Scientist: A histidine with several leucines nearby marks this site on the target, an HNH endonuclease from Gammaproteobacteria.

The target sequence is: MDAYGEVCAITGCNLPAVLEAAHIHPYKGTHTNVASNGLLLRADIHTLFDLGLIAIESDTMTVRVSPKLRGTDYSILDGSSLRLASKESQRASPEALDWHRSQCDWCA

The starting minibinder, 67 residues long, is: MSKRERAIAELRREFGERAARISDERLERFIRIVEESPEGRRALDNVGASPEDFVDVFLAAARPARQ

In silico complex, binder last:
């Protein structure tokens, strides 16, 4: 939690009871349990991220939201900036984010 | 089978391995958030009758704009 200052990286929600540690690249062994493969996310955002309905453009650190969520409150997150950990070594890995984004068919 | 159990099954059918990695508890928690709206509750109530349309209708009801 300290890497992200206890807020959701996408929404800025600061209520700890609803925040979850998310893997960017799914678990493939202990090497994926590093801070740079993690995001702190509000529980609903975490589920949407894992379903591939929210993605991150790694060159601009921009949040993208699936067209399936058009008309919902989630659509306002499209185009917002991902919050970055203050310590550079703990920031979300562009490679992991690119892998996650590559799995989202609406991003291609 | 409960409506929420059917909804979980439809989410897993639609999203495949991505949904399979998500626990029943997390999926149920998301479903409870969406069903807070009348549109989400109606979509959930109809999951058995129109399963092929459920996911698109249910996601569109997620946190709808108020008013």
């Amino acid at each position: 939690m300290d890497a992200y200052g206890e807020v959701c990286a996408i929404t800025g929600c600061n209520l700890p009871a609803v925040l979850e540690a998310a893997h960017i690249h799914p678990y493939k062994g202990t090497h994926t349990n590093v801070a740079s493969n993690g995001l702190l996310l509000r529980a609903d955002i975490h589920t949407l991220f894992d379903l591939g309905l929210i993605a991150i453009e790694s060159d601009t650190m921009t949040v993208r939201v699936s067209p399936k969520l058009r008309g919902t409150d989630y659509s306002i997150l499209d185009g917002s900036s991902l919050r970055l950990a203050s310590k550079e070594s703990q920031r979300a890995s562009p490679e992991a984010l690119d892998w996650h984004r590559s799995q989202c068919d609406w991003c291609a | 089978m409960s409506k929420r159990e059917r909804a979980i099954a439809e989410l897993r059918r639609e999203f495949g391995e991505r949904a399979a990695r998500i626990s029943d508890e997390r999926l149920e928690r998301f479903i409870r958030i969406v069903e807070e709206s009348p549109e989400g509750r109606r979509a959930l109530d109809n999951v058995g009758a129109s399963p092929e349309d459920f996911v698109d209708v249910f996601l569109a009801a997620a946190r709808p704009a108020r008013q």

Colleague: The structures and binding outcomes here all come from computation, and none has been measured. In the starting model, the binder lies across the target helix carrying His46, Leu48 and Leu51.

Scientist: What does Arg26→Pro do in the binder's third helix?

Colleague: It comes out behind the start in the prediction. Arginine forms salt bridges with the target's Glu20 and Asp50 and hydrogen bonds with its His46 and Thr47. Proline only grazes Thr47. Losing that polar network probably outweighs the contacts gained elsewhere.

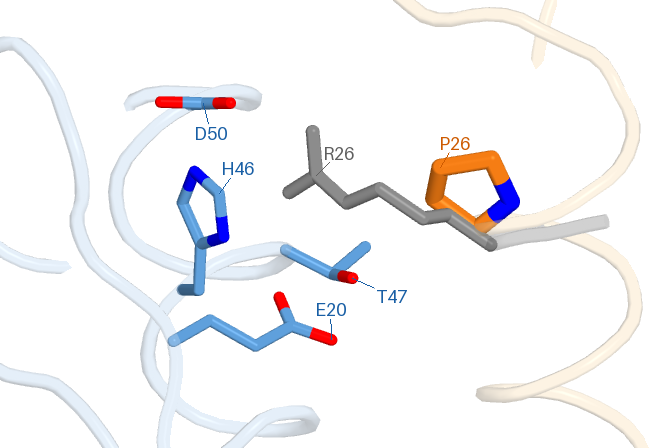
Arg26→Pro near target Glu20, His46, Thr47 and Asp50, with the old side chain gray, the new one orange and target residues blue. These views use one predicted model apiece and draw its polar contacts as dashes; the description keeps to bonds found in a majority of the models.

Scientist: And Phe15→Gln, in the first helix?

Colleague: The calculation disfavors it. Phenylalanine rests against the target's Leu51 and Leu53, whereas glutamine keeps only Leu51, and binder Arg18 loses its own contact with that leucine. A polar amide is probably a poor partner for this greasy surface.

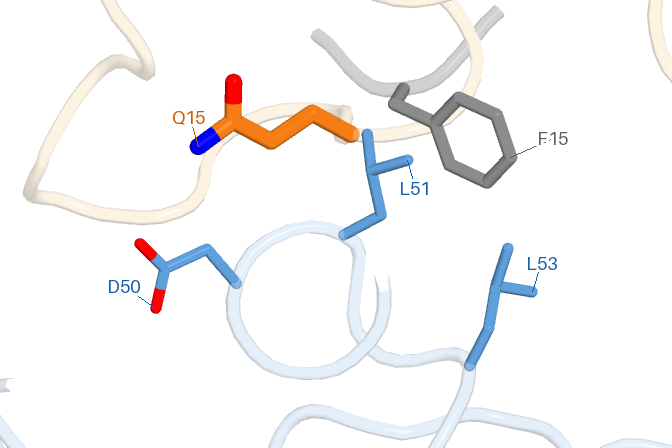
Phe15→Gln beside target Asp50, Leu51 and Leu53.

Scientist: What about Ala19→Val, in the second helix?

Colleague: It is predicted to be harmful. Alanine hardly reaches target Leu51, while valine settles against it, and binder Arg18 gains a hydrogen bond to that leucine's backbone. These added contacts don't explain the result.

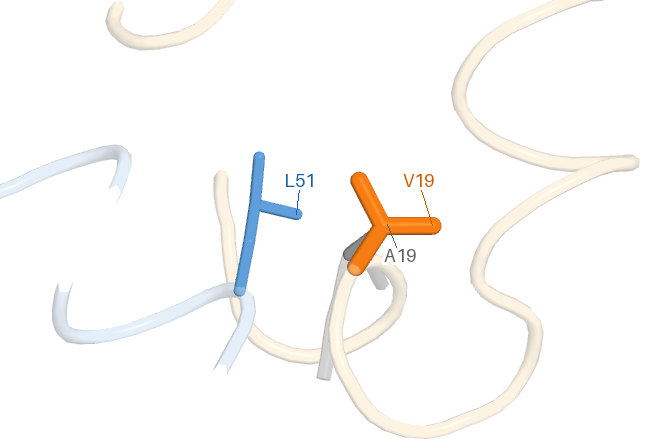
Ala19→Val next to target Leu51.

Scientist: How does Leu59→Phe fare in the fifth helix?

Colleague: It comes out ahead in the prediction and becomes the running best. Leucine contacts target Leu53, and phenylalanine extends that to Leu48 and Leu69. The broader ring seems to cover this hydrophobic patch more fully. The following designs carry it.

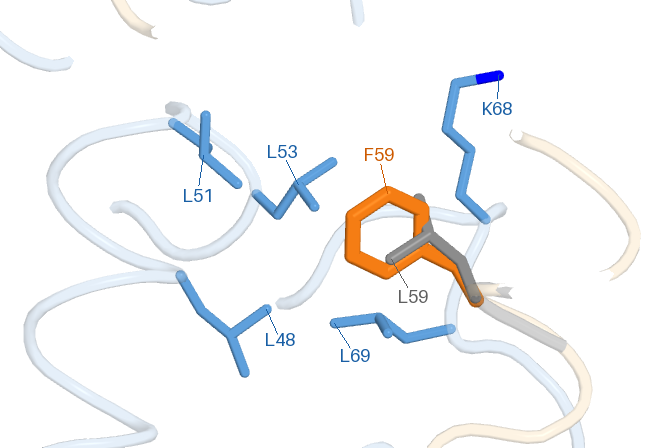
Leu59→Phe among target Leu48, Leu51, Leu53, Lys68 and Leu69.

Scientist: What happens with Phe30→Ala, in the third helix?

Colleague: That design falls far behind the running best in the prediction. The ring spans the target's Asp44, Thr47 and Leu48, but alanine reaches only Asp44. The binder shifts, and although some contacts form, its Arg26 loses the hydrogen bond to target Thr47. The ring's bulk likely helps seat the binder.

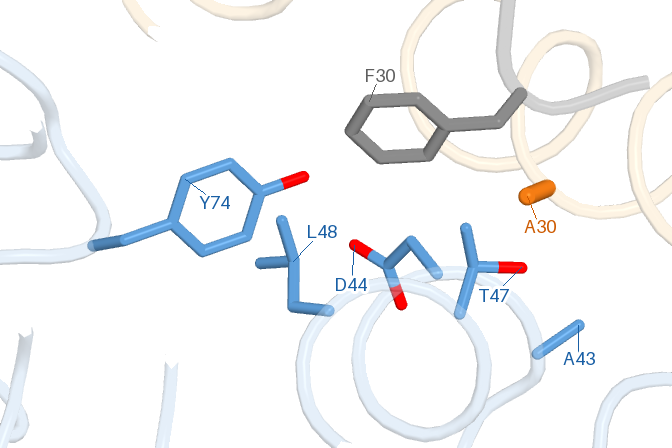
Phe30→Ala facing target Asp44, Thr47 and Leu48.

Scientist: And Arg21→Lys, in the second helix?

Colleague: It is disfavored by the calculation. Arginine leans on target Pro26, while lysine finds no lasting partner. The binder moves, and its Phe59 leaves target Leu48, among other rearrangements. Both side chains are positive, so arginine's reach or flat tip may be what matters.

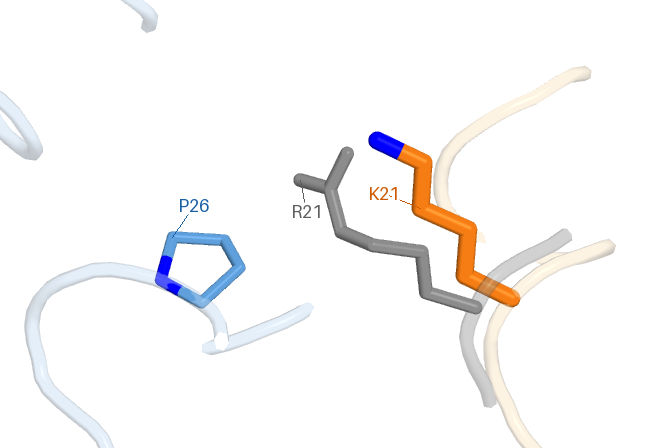
Arg21→Lys near target Pro26.

Scientist: What does Glu14→Arg do in the first helix?

Colleague: The prediction puts it behind. In the running best, glutamate forms a salt bridge with target Lys68. Arginine places a positive charge beside that lysine, presumably turning attraction into repulsion.

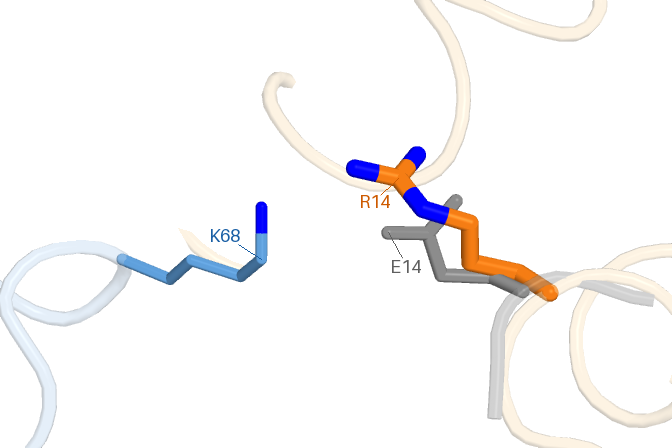
Glu14→Arg beside target Lys68.

Scientist: How about Arg26→His?

Colleague: It is predicted to be very harmful. In the running best, arginine hydrogen-bonds to the target's His46 and Thr47 and pairs with its Asp50. With histidine, the binder cannot be placed reliably, so its new contacts are unknown. A shorter, mostly neutral side chain probably cannot sustain that network.

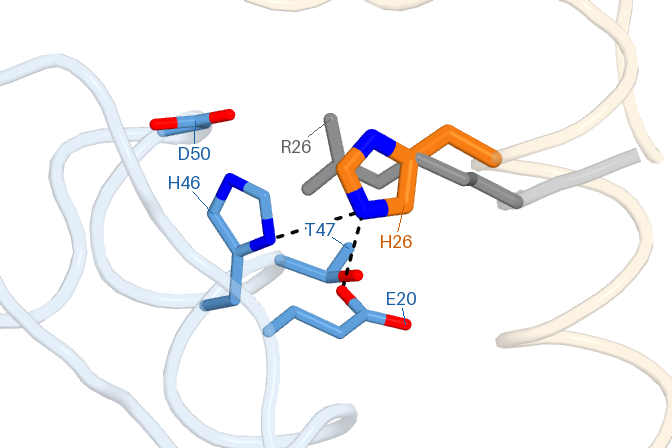
Arg26→His with target Glu20, His46, Thr47 and Asp50.

Scientist: And Arg63→Leu, in the binder's tail?

Colleague: The calculation strongly disfavors it. Arginine only brushes target Tyr74 in the running best, and leucine sits just as loosely by Asp73 and Tyr74. Elsewhere, binder Glu14 loses its salt bridge to target Lys68, while binder Arg26 gains one to target Glu20. The local contacts don't account for so large a drop.

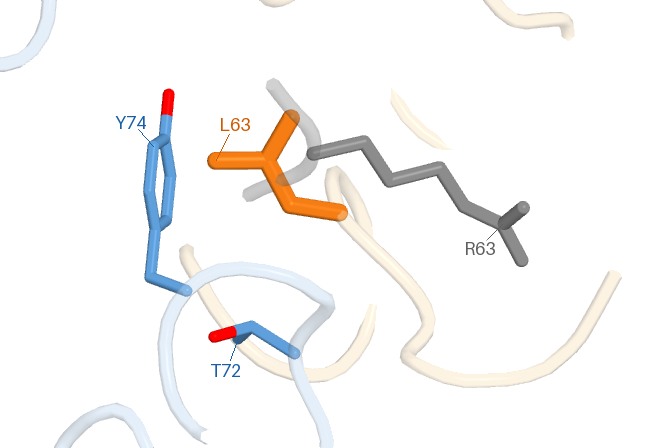
Arg63→Leu near target Thr72 and Tyr74.

Scientist: What comes of Glu14→Asp?

Colleague: It comes out behind in the prediction. Aspartate keeps the charge but is one carbon shorter, and the salt bridge to target Lys68 disappears. The binder shifts, and its Asp56 also parts from that lysine. Taken with the arginine result, this suggests the position needs both negative charge and reach.

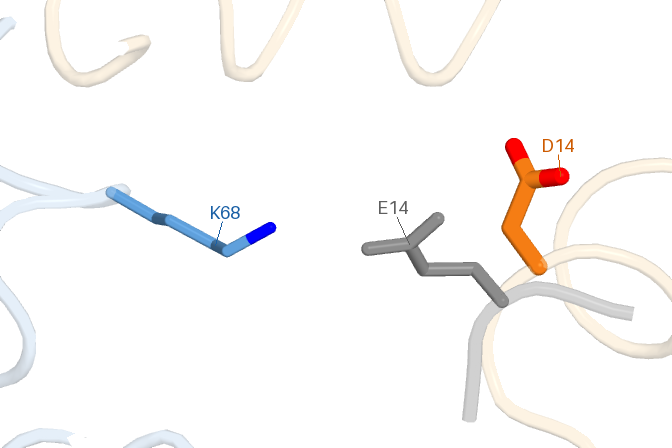
Glu14→Asp beside target Lys68.

Scientist: How does Arg26→Asn fare?

Colleague: It lands far behind in the prediction. No dependable placement emerges, so there are no new contacts to compare with arginine's bonds to target His46, Thr47 and Asp50. Asparagine can form hydrogen bonds, but like proline and histidine it lacks arginine's long, charged arm, which may be their common shortcoming.

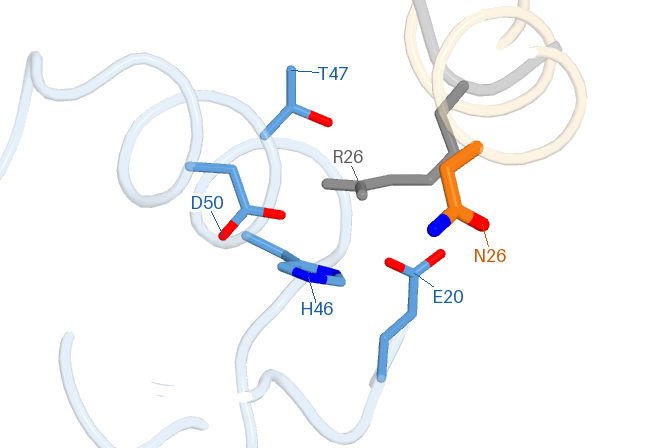
Arg26→Asn with target Glu20, His46, Thr47 and Asp50.

Scientist: What about Pro64→Arg, in the tail?

Colleague: That mutation is predicted to be very harmful. Proline nestles against the target's Asp73 and Tyr74, whereas arginine holds no consistent contact. Proline's rigid ring may both supply a packing surface and steady the tail.

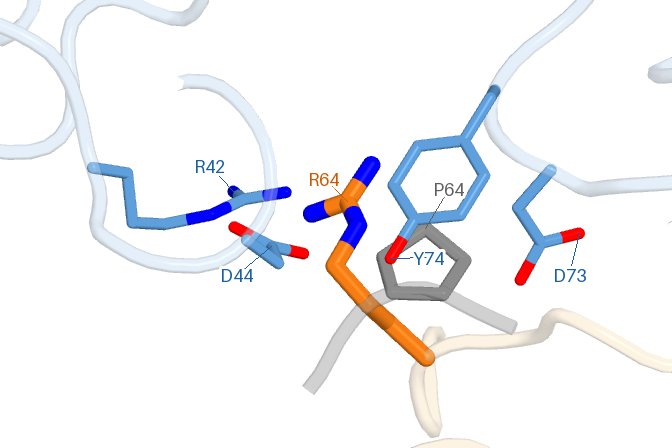
Pro64→Arg near target Arg42, Asp44, Asp73 and Tyr74.

Scientist: And next door, Ala65→Ile?

Colleague: It is predicted to be helpful, and joins Phe59 in the running best. Alanine scarcely meets target Asp44. Isoleucine lies against the target's Arg42 and Asp44, and its backbone hydrogen-bonds to Asp44. Even charged residues have carbon stems to pack against, and using them may anchor the tail.

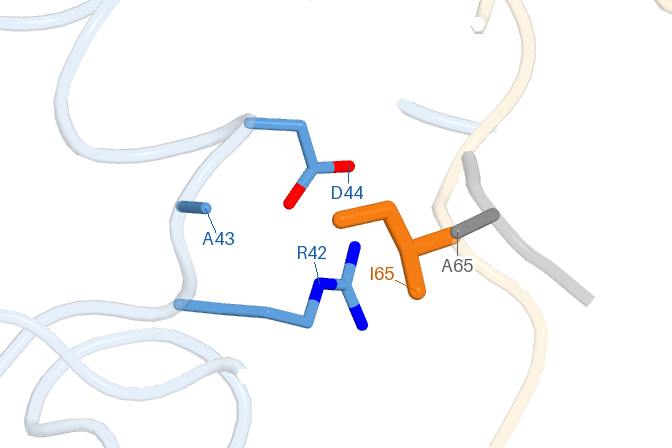
Ala65→Ile beside target Arg42, Ala43 and Asp44.

Scientist: What does Ala19→Tyr do?

Colleague: The prediction puts it far behind the new running best. Like valine, tyrosine turns alanine's slight touch on target Leu51 into real packing, so again the contacts don't explain the loss. Possibly there is too little room here for a larger side chain.

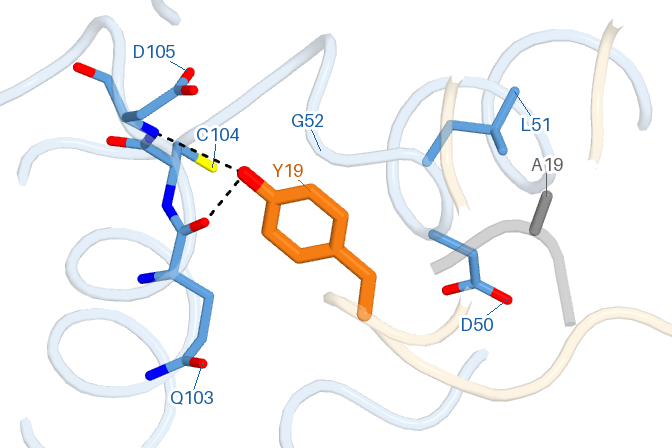
Ala19→Tyr near target Asp50, Leu51, Gly52 and Gln103, with the old binder overlaid on the new pose.

Scientist: How about Gln67→Met, at the binder's tip?

Colleague: It is disfavored by the calculation. Glutamine lies against target Cys13, while methionine contacts target Leu15 instead. That exchange gives no clear reason for the result.

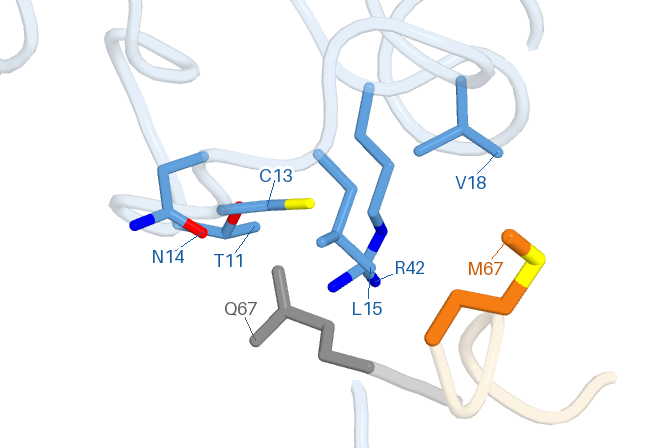
Gln67→Met near target Cys13, Asn14 and Leu15.

Scientist: And Ala9→Glu, in the first helix?

Colleague: It is predicted to be harmless, coming out about level, and is not carried forward. Neither side chain has a persistent contact with the target, which probably explains why the added charge matters little.

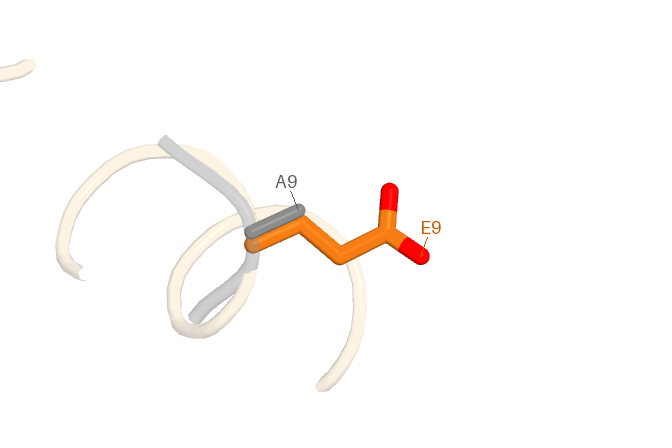
Ala9→Glu, with no target residue close enough to be drawn.

Scientist: What happens with Phe15→Leu?

Colleague: The calculation strongly disfavors it. The new leucine keeps phenylalanine's contact with target Leu51 but misses Leu53, just as glutamine does. Being hydrophobic is apparently not enough, and spanning the patch seems to take the ring's size and shape.

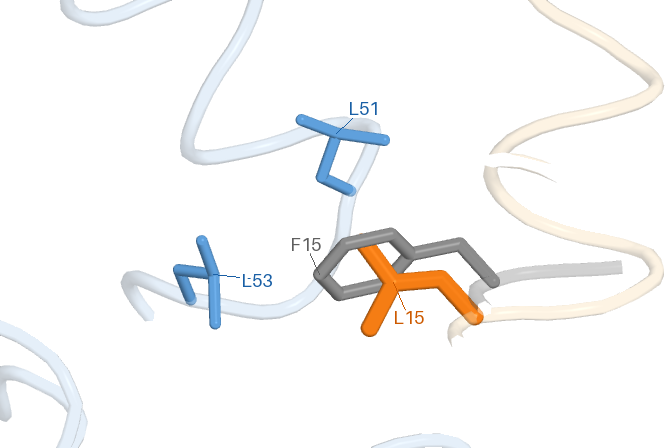
Phe15→Leu facing target Leu51 and Leu53.

Scientist: Which design is best overall?

Colleague: Leu59→Phe + Ala65→Ile, which comes out far ahead of the start in the prediction and has a confidently modelled interface.

Its sequence is: MSKRERAIAELRREFGERAARISDERLERFIRIVEESPEGRRALDNVGASPEDFVDVFFAAARPIRQ

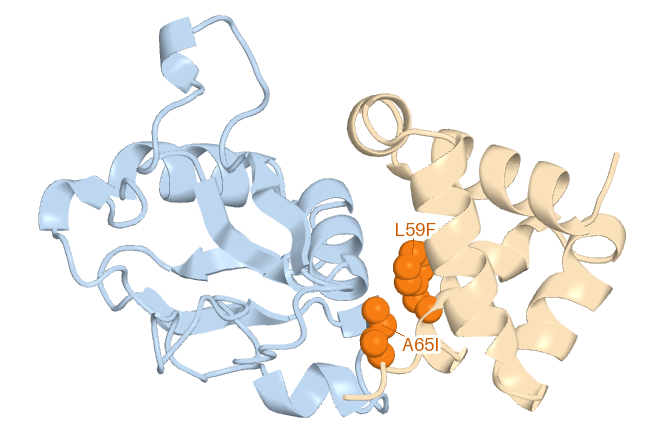
The final complex, with the target pale blue, the binder pale orange and the side chains from Leu59→Phe + Ala65→Ile as orange spheres.

Scientist: So what does this target want from a binder?

Colleague: The predictions favor aromatic rings over the target's leucines: binder Phe15 on Leu51 and Leu53, binder Phe30 on Leu48 and nearby Asp44 and Thr47, and binder Phe59 across Leu48, Leu51, Leu53 and Leu69.

Around that patch, they favor long charged side chains. Binder Arg26 engages target His46, Thr47 and Asp50, binder Glu14 reaches target Lys68, and binder Arg21 rests on target Pro26. The binder's Arg29 and Asp56 also form salt bridges, to target Glu20 and Lys68 respectively, though no mutation tests them.

In the binder's tail, the predictions prefer rigid Pro64 against target Asp73 and Tyr74, and hydrophobic Ile65 against target Arg42 and Asp44. They also favor keeping binder Arg63 and Gln67, for less clear reasons.

They disfavor shrinking the binder's rings, replacing its Arg26, shortening Glu14 or reversing its charge, and enlarging Ala19, where more contact with the target does not bring better predicted binding.